The target is a yippee-like protein from the fungal family Dimargaritaceae, or possibly one domain of it, and the binder is a nanobody.

Target sequence: MGMKHKVYMDPKAVYSCSHCETHFTVQSELVSKNFTGRHGAAYLFHTVANVYDGKPCERTMLTGDHIVCDLYCMGCMHIVGWKYIKAFTKTEKYKENKSILEISILNRPRK

Starting nanobody: QVQLVETGGGLVQPGGSLRLSCAASGFTFSDNLMGWARQVPGKGLEWVSYIKTDGSAKYQDSVKGRFTISRDNAKSTVYLQMNSLKPEDTAVYYCATGNYNKDTKRRGLSWGQGTQVTVSS

Folding the sequences together gives this model.
């Protein structure tokens, strides 16, 4: 149940949009805090909900080429991160089907 | 099959106007958010404007007051009226709509082929 087009999540464990409070993912989905996005630090998660997947495109990164899609908040349409679709370097394949959220646009769970 | 066809791009001088149109088919137009994004070569896509099913619209700050999005549900068409165009508005403009992908079980954006807008003297 929950919102019309959105997946409901437990508020105490949730990462949400700082602009519209759309719930994206939970603490248990966190894979790594050691990423950098367009606007500073970013976190890698197993799954992210309540976003639209943008157009897949090739992106050259320090760790090699990837195919990614930007993630758009369903509540406000701001770009909030990206999803790794394909990693062409074997050591980077652990990222495939996982998603980055940029911290600057997140409300993080309460301590 | 979702299809989105943009028209109305072209070359225009700074301060000029263009009206973009996007004809949509292959989905229930009135049930879906419609929007416009743009891409400058060598840069990522940026969202320009979207319009919800209730007619409410949102704009990125750089285009507020200059651009107007509208939709005509009877014609399955979304428009972007662009006034007071600046060189920094030069980009390929893409029409977009949300849809559910049964294979991935995720909601995605479907995109048109894009239409070039060039603002130059």
């Amino acid at each position: 149940m929950g919102m019309k087009h959105k997946v409901y999540m437990d508020p105490k464990a949730v990462y949400s949009c700082s602009h519209c409070e759309t719930h994206f993912t939970v603490q248990s989905e966190l894979v790594s805090k050691n990423f950098t996005g367009r606007h500073g630090a970013a976190y890698l998660f197993h799954t992210v909900a309540n976003v639209y997947d943008g157009k897949p495109c090739e992106r050259t990164m320090l760790t090699g080429d990837h195919i990614v899609c930007d993630l758009y908040c369903m509540g406000c349409m701001h770009i909030v991160g990206w999803k790794y679709i394909k990693a062409f370097t074997k050591t980077e394949k652990y990222k495939e089907n996982k998603s980055i959220l940029e911290i600057s646009i997140l409300n993080r769970p309460r301590k | 099959q979702v299809q989105l066809v943009e028209t109305g791009g072209g070359l225009v001088q700074p301060g000029g106007s263009l009206r973009l149109s996007c004809a949509a088919s292959g989905f229930t137009f009135s049930d879906n958010l419609m929007g416009w994004a743009r891409q400058v070569p060598g840069k990522g896509l940026e969202w320009v404007s979207y319009i919800k099913t209730d007619g409410s619209a949102k704009y990125q700050d750089s285009v507020k007051g200059r651009f107007t999005i509208s939709r005509d549900n009877a014609k399955s068409t979304v428009y972007l009226q662009m006034n007071s165009l600046k060189p920094e508005d030069t980009a390929v403009y893409y029409c977009a709509t949300g849809n559910y992908n049964k294979d991935t079980k995720r909601r995605g954006l479907s995109w048109g082929q894009g239409t070039q807008v060039t603002v130059s003297s």

The site comprises the target's strand residues Val51, Tyr52, Asp53, Leu71, Tyr72 and Lys83, together with loop residues near the N-terminus and at Val48, Lys55, Met74, Met77 and Ile79. Numbering runs sequentially along each chain, without an antibody scheme. All structures and binding effects here were computed and would need experimental confirmation. The starting nanobody, the first working design, could not be placed reliably on the target.

## Step 1: R107W

The R107W mutant was predicted to bind more avidly than the starting nanobody. The complex became well defined, with Trp107 of CDR3 lying against the target's His5, Tyr52 and Met74 and making a main-chain hydrogen bond with Asp53. The broad indole probably suited this aromatic and sulfur-containing patch better than a flexible, charged arginine. This became the working design.

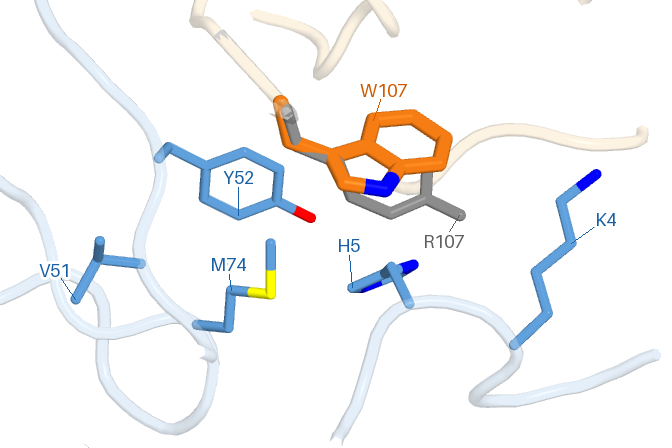
R107W, with the old side chain in gray, the new in orange, and target residues including His5, Tyr52 and Met74 in blue. Only one of the repeated predictions is pictured each time, with dashes for its possible hydrogen bonds; the text follows the consensus of the predictions, so the two can differ.

## Step 2: Y50H

Introducing Y50H left the predicted affinity essentially unchanged. In CDR2, Tyr50 had touched the target's Gly75, Cys76 and Met77 and hydrogen-bonded to the Gly75 backbone. The shorter histidine kept only Cys76 and Met77, suggesting that the hydrogen bond contributed little. The working design retained tyrosine.

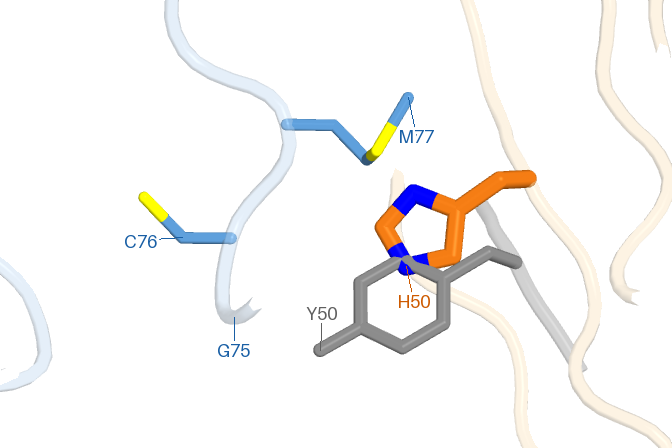
Y50H beside the target's Gly75, Cys76 and Met77.

## Step 3: L33G/R106T

The computed outcome of L33G/R106T was a large loss of binding, and the pair was discarded. Leu33 in CDR1 had only grazed the target's Tyr52, but Arg106 in CDR3 had formed a salt bridge with Asp53 and a hydrogen bond to the Val48 backbone. The mutant had no reliable placement. Losing arginine seemed the likelier cause, although the substitutions were not separated.

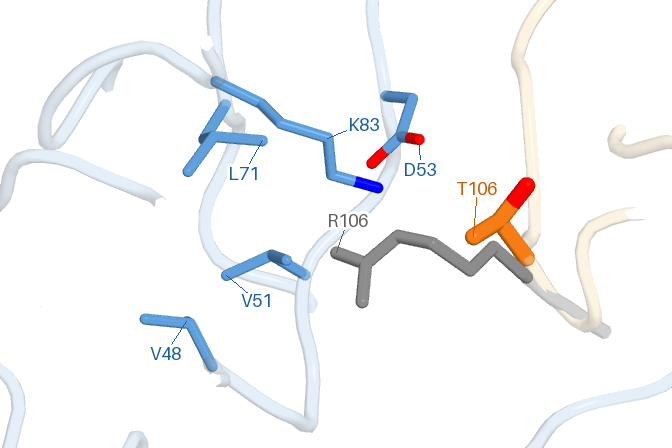
R106T with the target's Val48, Asp53 and Lys83.

## Step 4: A57T/G108Q

The A57T/G108Q mutant was expected to bind more tightly than the working design. Position 57 in CDR2 made no lasting contact with either side chain. In CDR3, Gly108 had brushed the target's Tyr52 and Asp53, whereas glutamine rested against Asp53. The binder's Arg106 also settled against Lys83, while its Tyr50 lost the hydrogen bond to Gly75. Closer CDR3 packing may explain the gain, and both substitutions were carried forward.

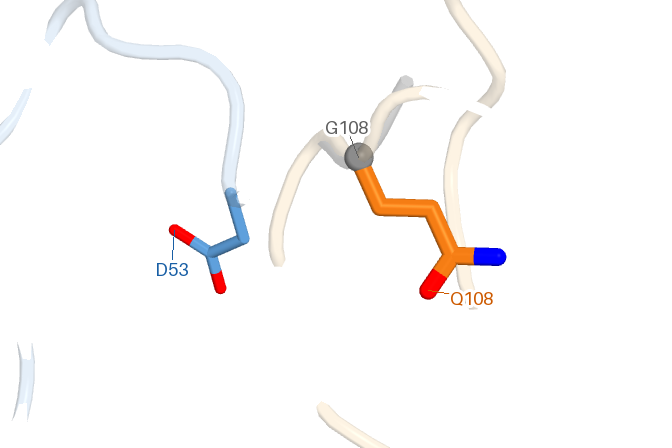
G108Q next to the target's Asp53.

## Step 5: L33F/S56T

Introducing L33F/S56T increased the predicted affinity. Leu33 no longer touched the target consistently, but phenylalanine reached its Tyr52 and Met77, and the binder's Tyr50 regained the bond to Gly75. Position 56 in CDR2 stayed clear of the interface. The larger nonpolar ring plausibly filled space that leucine had left empty, though it was not tested alone. Both substitutions were kept.

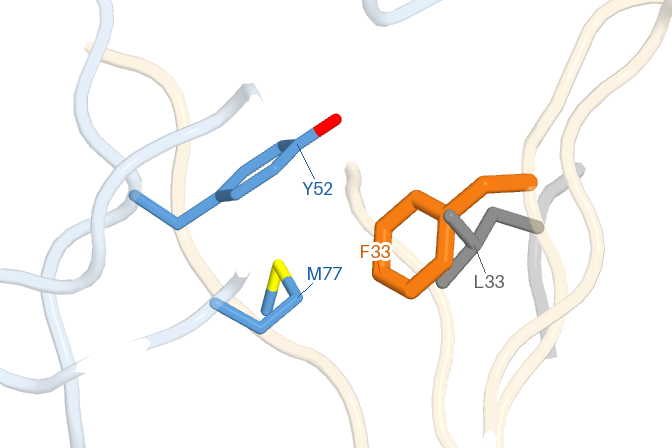
L33F with the target's Tyr52 and Met77.

## Step 6: R106G/W107R

The predicted outcome of R106G/W107R was a steep fall in binding. Shifting the arginine one place along CDR3 removed both the side chain that paired with the target's Asp53 and the indole that covered His5, Tyr52 and Met74. No dependable complex emerged, so a nearby positive charge was apparently no replacement. The working design stood.

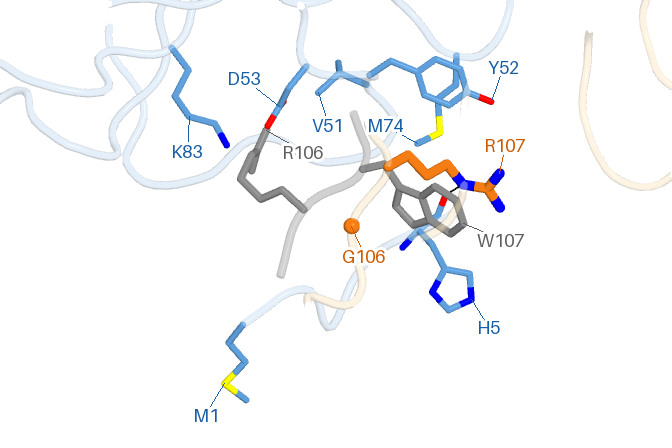
R106G/W107R among the target's His5, Tyr52, Asp53, Met74 and Lys83.

## Step 7: Y50H/K58N/K102Y

The Y50H/K58N/K102Y mutant was predicted to bind more avidly, and it became the working design. His50 now touched the target's Met3, giving up tyrosine's contacts with Gly75, Cys76 and Met77. The binder's Phe33 also left Met77, and its framework Trp47 lost a hydrogen bond to that residue's backbone. Positions 58 (CDR2) and 102 (CDR3) made no persistent contact before or after. These contacts do not explain the gain, and Y50H alone had been neutral in an earlier background.

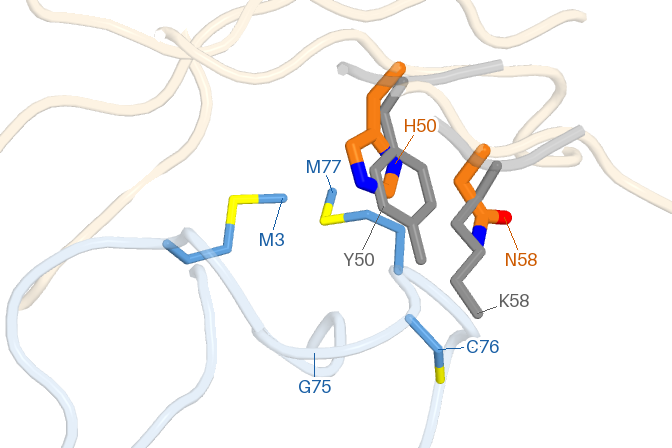
Y50H and K58N, with the target's Met3, Gly75, Cys76 and Met77.

## Step 8: K52R/R106L

Introducing K52R/R106L sharply decreased the predicted affinity and left the binding mode unresolved. Lys52 in CDR2 had lain against the target's Met1, and arginine preserved its charge. Leucine at 106, however, could supply neither the salt bridge to Asp53 nor the side-chain hydrogen bond to Val48, making it the stronger suspect. Neither was retained.

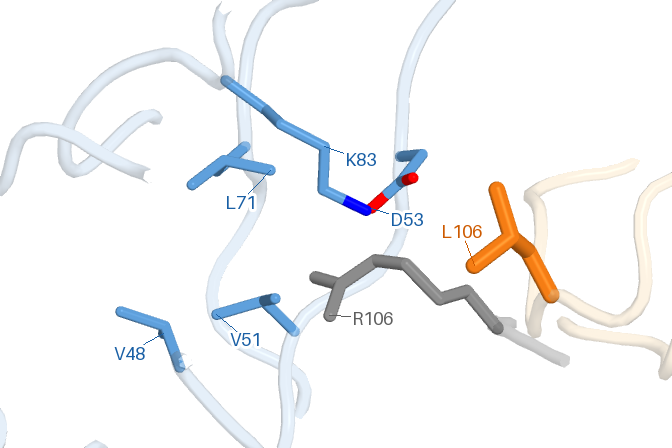
R106L near the target's Val48, Asp53 and Lys83.

## Step 9: F33V

The computed outcome of F33V was a large loss of binding. Phe33 had contacted the target's Met3 and Tyr52, whereas valine only skimmed Tyr52, and the binder's framework Trp111 came away from Tyr72. Since valine is also nonpolar, this single substitution suggested that size and shape mattered here. Phenylalanine stayed.

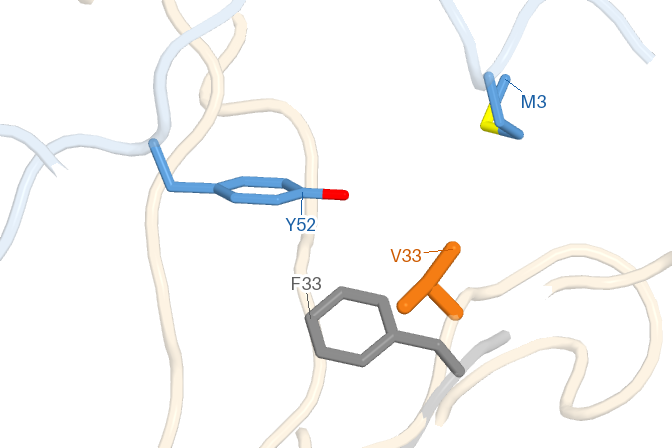
F33V with the target's Met3 and Tyr52.

## Step 10: D31N/G98K/R106L

The D31N/G98K/R106L mutant was expected to bind far less avidly and was dropped. Asp31 in CDR1 had just reached the target's Lys4, and Gly98 in CDR3 had grazed Tyr52. The mutant could not be positioned with any certainty. A lysine at 98 might have crowded the interface, but the renewed loss of the Arg106 salt bridge could have been enough.

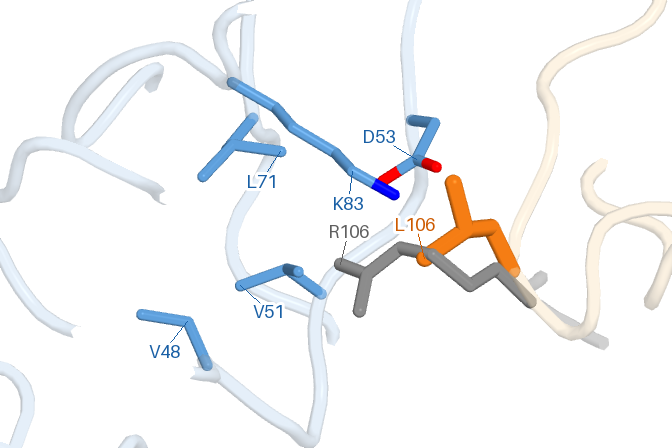
R106L, overlaid on the earlier design's pose, with the target's Val48, Asp53 and Lys83.

## Step 11: L109H

Introducing L109H greatly reduced the predicted affinity, and no trustworthy pose remained. Leu109 in CDR3 had nestled among the target's Tyr52, Tyr72 and Met77, with its main chain hydrogen-bonded to Asp53. A polar imidazole was probably costly to bury in that hydrophobic cluster. Leucine was retained.

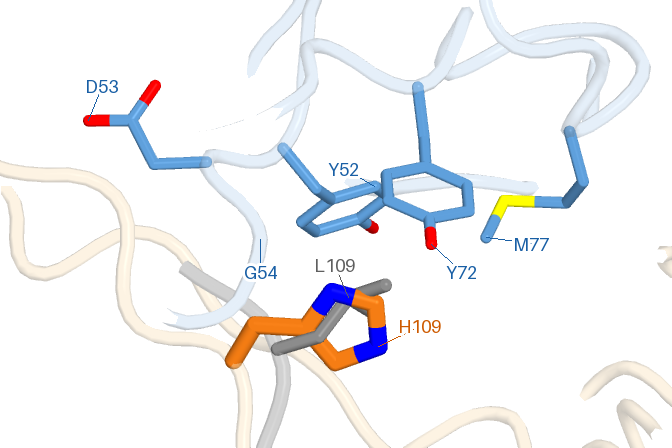
L109H, overlaid on the earlier design's pose, with the target's Tyr52, Asp53, Tyr72 and Met77.

## Step 12: F33Y/K52H

The predicted outcome of F33Y/K52H was much weaker binding. Tyr33 kept the contact with the target's Tyr52 but exchanged Met3 for Met77, while His52 lost lysine's contact with Met1. Both changes loosened the hold on the target's N-terminus, which may account for the result, but the added hydroxyl could not be blamed on its own. The pair was set aside.

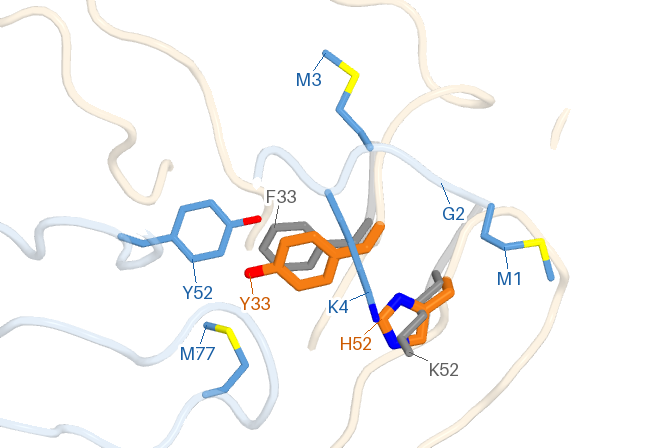
F33Y/K52H with the target's Met1, Met3, Tyr52 and Met77.

## Step 13: R106E

The R106E mutant was predicted to bind far less tightly than the working design. Arginine had paired with the target's Asp53 while tolerating the nearby positive Lys83. Glutamate reversed this, pairing with Lys83 but sitting close to the negative Asp53, and it lost the hydrogen bond to Val48. The two salt bridges were apparently not interchangeable, and arginine stayed.

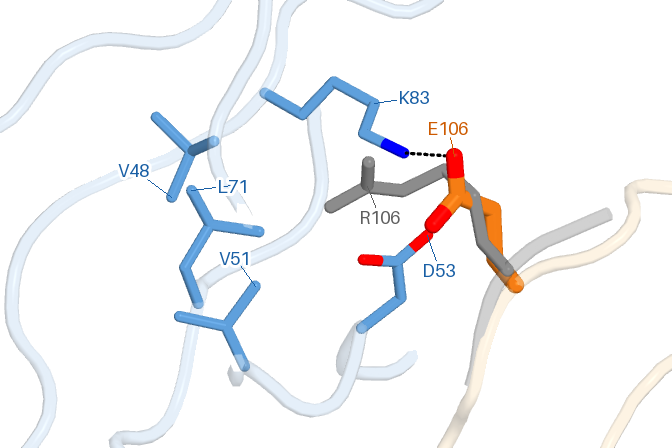
R106E with the target's Val48, Asp53 and Lys83.

## Step 14: G98N/R106N/W107E

Introducing G98N/R106N/W107E cut the predicted affinity severely, leaving no credible placement. Asn98 added bulk where glycine had skimmed the target's Tyr52, Asn106 lacked the charge to pair with Asp53, and Glu107 put a carboxylate where the indole had been. Any of these could have contributed, and none was kept.

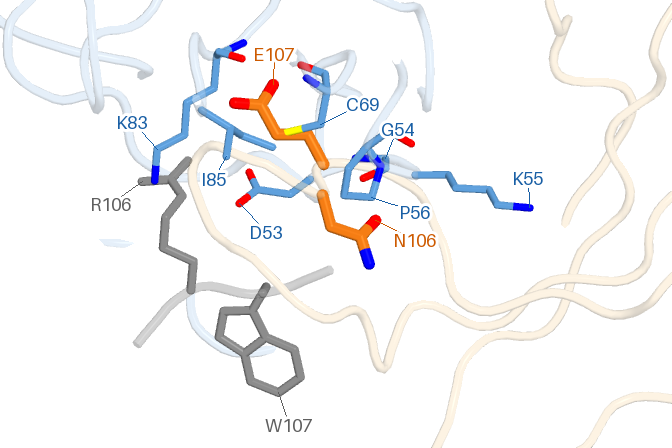
R106N and W107E, overlaid on the earlier design's pose, with target residues including Asp53, Lys55 and Lys83.

## Step 15: D31E/F33P

The computed outcome of D31E/F33P was a large drop in binding. Glu31 turned a marginal contact with the target's Lys4 into a hydrogen bond involving the backbone, and the binder's Trp107 also reached Lys4. However, Pro33 touched Met1 and Met3 without reaching Tyr52, and the binder's Trp111 left Tyr72. As with valine, losing the aromatic ring at 33 probably mattered. The working design was unchanged.

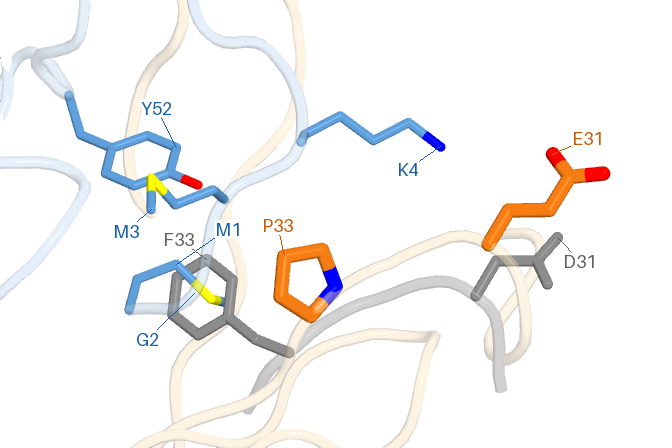
D31E/F33P with the target's Met1, Met3, Lys4 and Tyr52.

## Step 16: G98E/L109F

The G98E/L109F mutant was expected to bind much less avidly and was not adopted. Glu98 lay against the target's Tyr52 and hydrogen-bonded to it, while Phe109 preserved all of leucine's partners. The binder's Phe33 gained Met77, and its Trp107 shifted from His5 to Lys4. The contacts offer no clear explanation, though crowding around Tyr52 or partial burial of the new charge is possible.

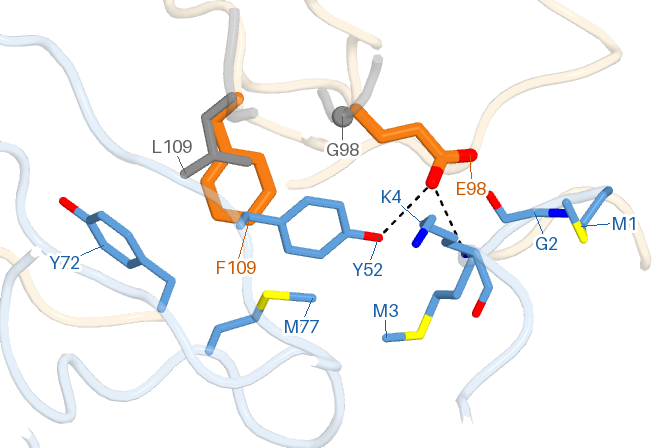
G98E/L109F with the target's Lys4, Tyr52, Tyr72 and Met77.

## Step 17: R106H

The R106H substitution greatly lowered the predicted affinity. Histidine only brushed the target's Asp53 and Lys83, making neither the salt bridge nor the hydrogen bond to Val48, and the binder's Trp111 lost Tyr72. Shorter and mostly uncharged, it seemingly could not stand in for arginine, which was retained.

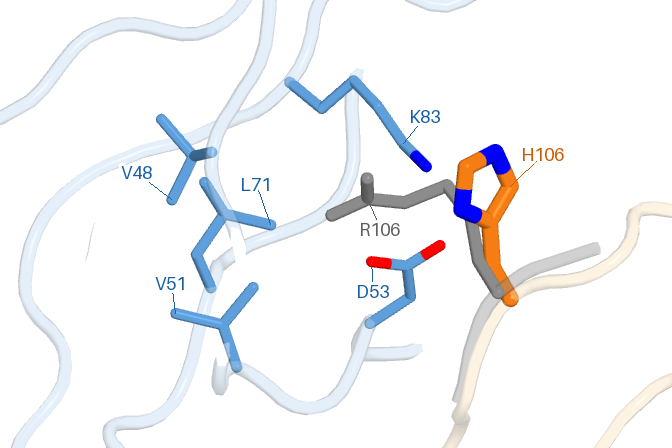
R106H with the target's Val48, Asp53 and Lys83.

## The resulting design

The best design was that of step 7, carrying L33F/Y50H/S56T/A57T/K58N/K102Y/R107W/G108Q. It had a confidently modelled interface and was predicted to bind far better than the starting nanobody.

Final nanobody: QVQLVETGGGLVQPGGSLRLSCAASGFTFSDNFMGWARQVPGKGLEWVSHIKTDGTTNYQDSVKGRFTISRDNAKSTVYLQMNSLKPEDTAVYYCATGNYNYDTKRWQLSWGQGTQVTVSS

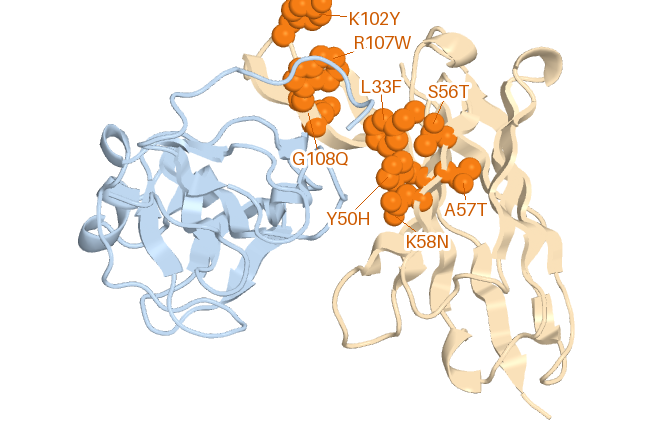
The whole final complex, with the target in pale blue, the binder in pale orange, and side chains that differ from the start as orange spheres.

## What this target wants

The predictions favored a CDR3 laid along the target's Tyr52–Asp53 strand, held by main-chain hydrogen bonds from binder positions 107 and 109. They favored arginine at 106 to reach Asp53 and the Val48 backbone, tryptophan at 107 to cover His5, Tyr52 and Met74, and leucine at 109 among Tyr52, Tyr72 and Met77. Outside CDR3, they favored phenylalanine at 33, against Met3 and Tyr52. The binder's Gln108, His50, Lys52, Trp47 and Trp111 supplied further contacts whose individual worth was less clear.

The computed results argued against replacing Arg106, putting histidine at 109, or shrinking the side chain at 33. Every variant that enlarged Gly98 also fared badly, though always alongside other substitutions. Added hydrogen bonds and salt bridges did not guarantee better predicted binding, so the changes to avoid are those that gain them at the expense of the Arg106–Asp53 pair or the close nonpolar fit around the target's Tyr52.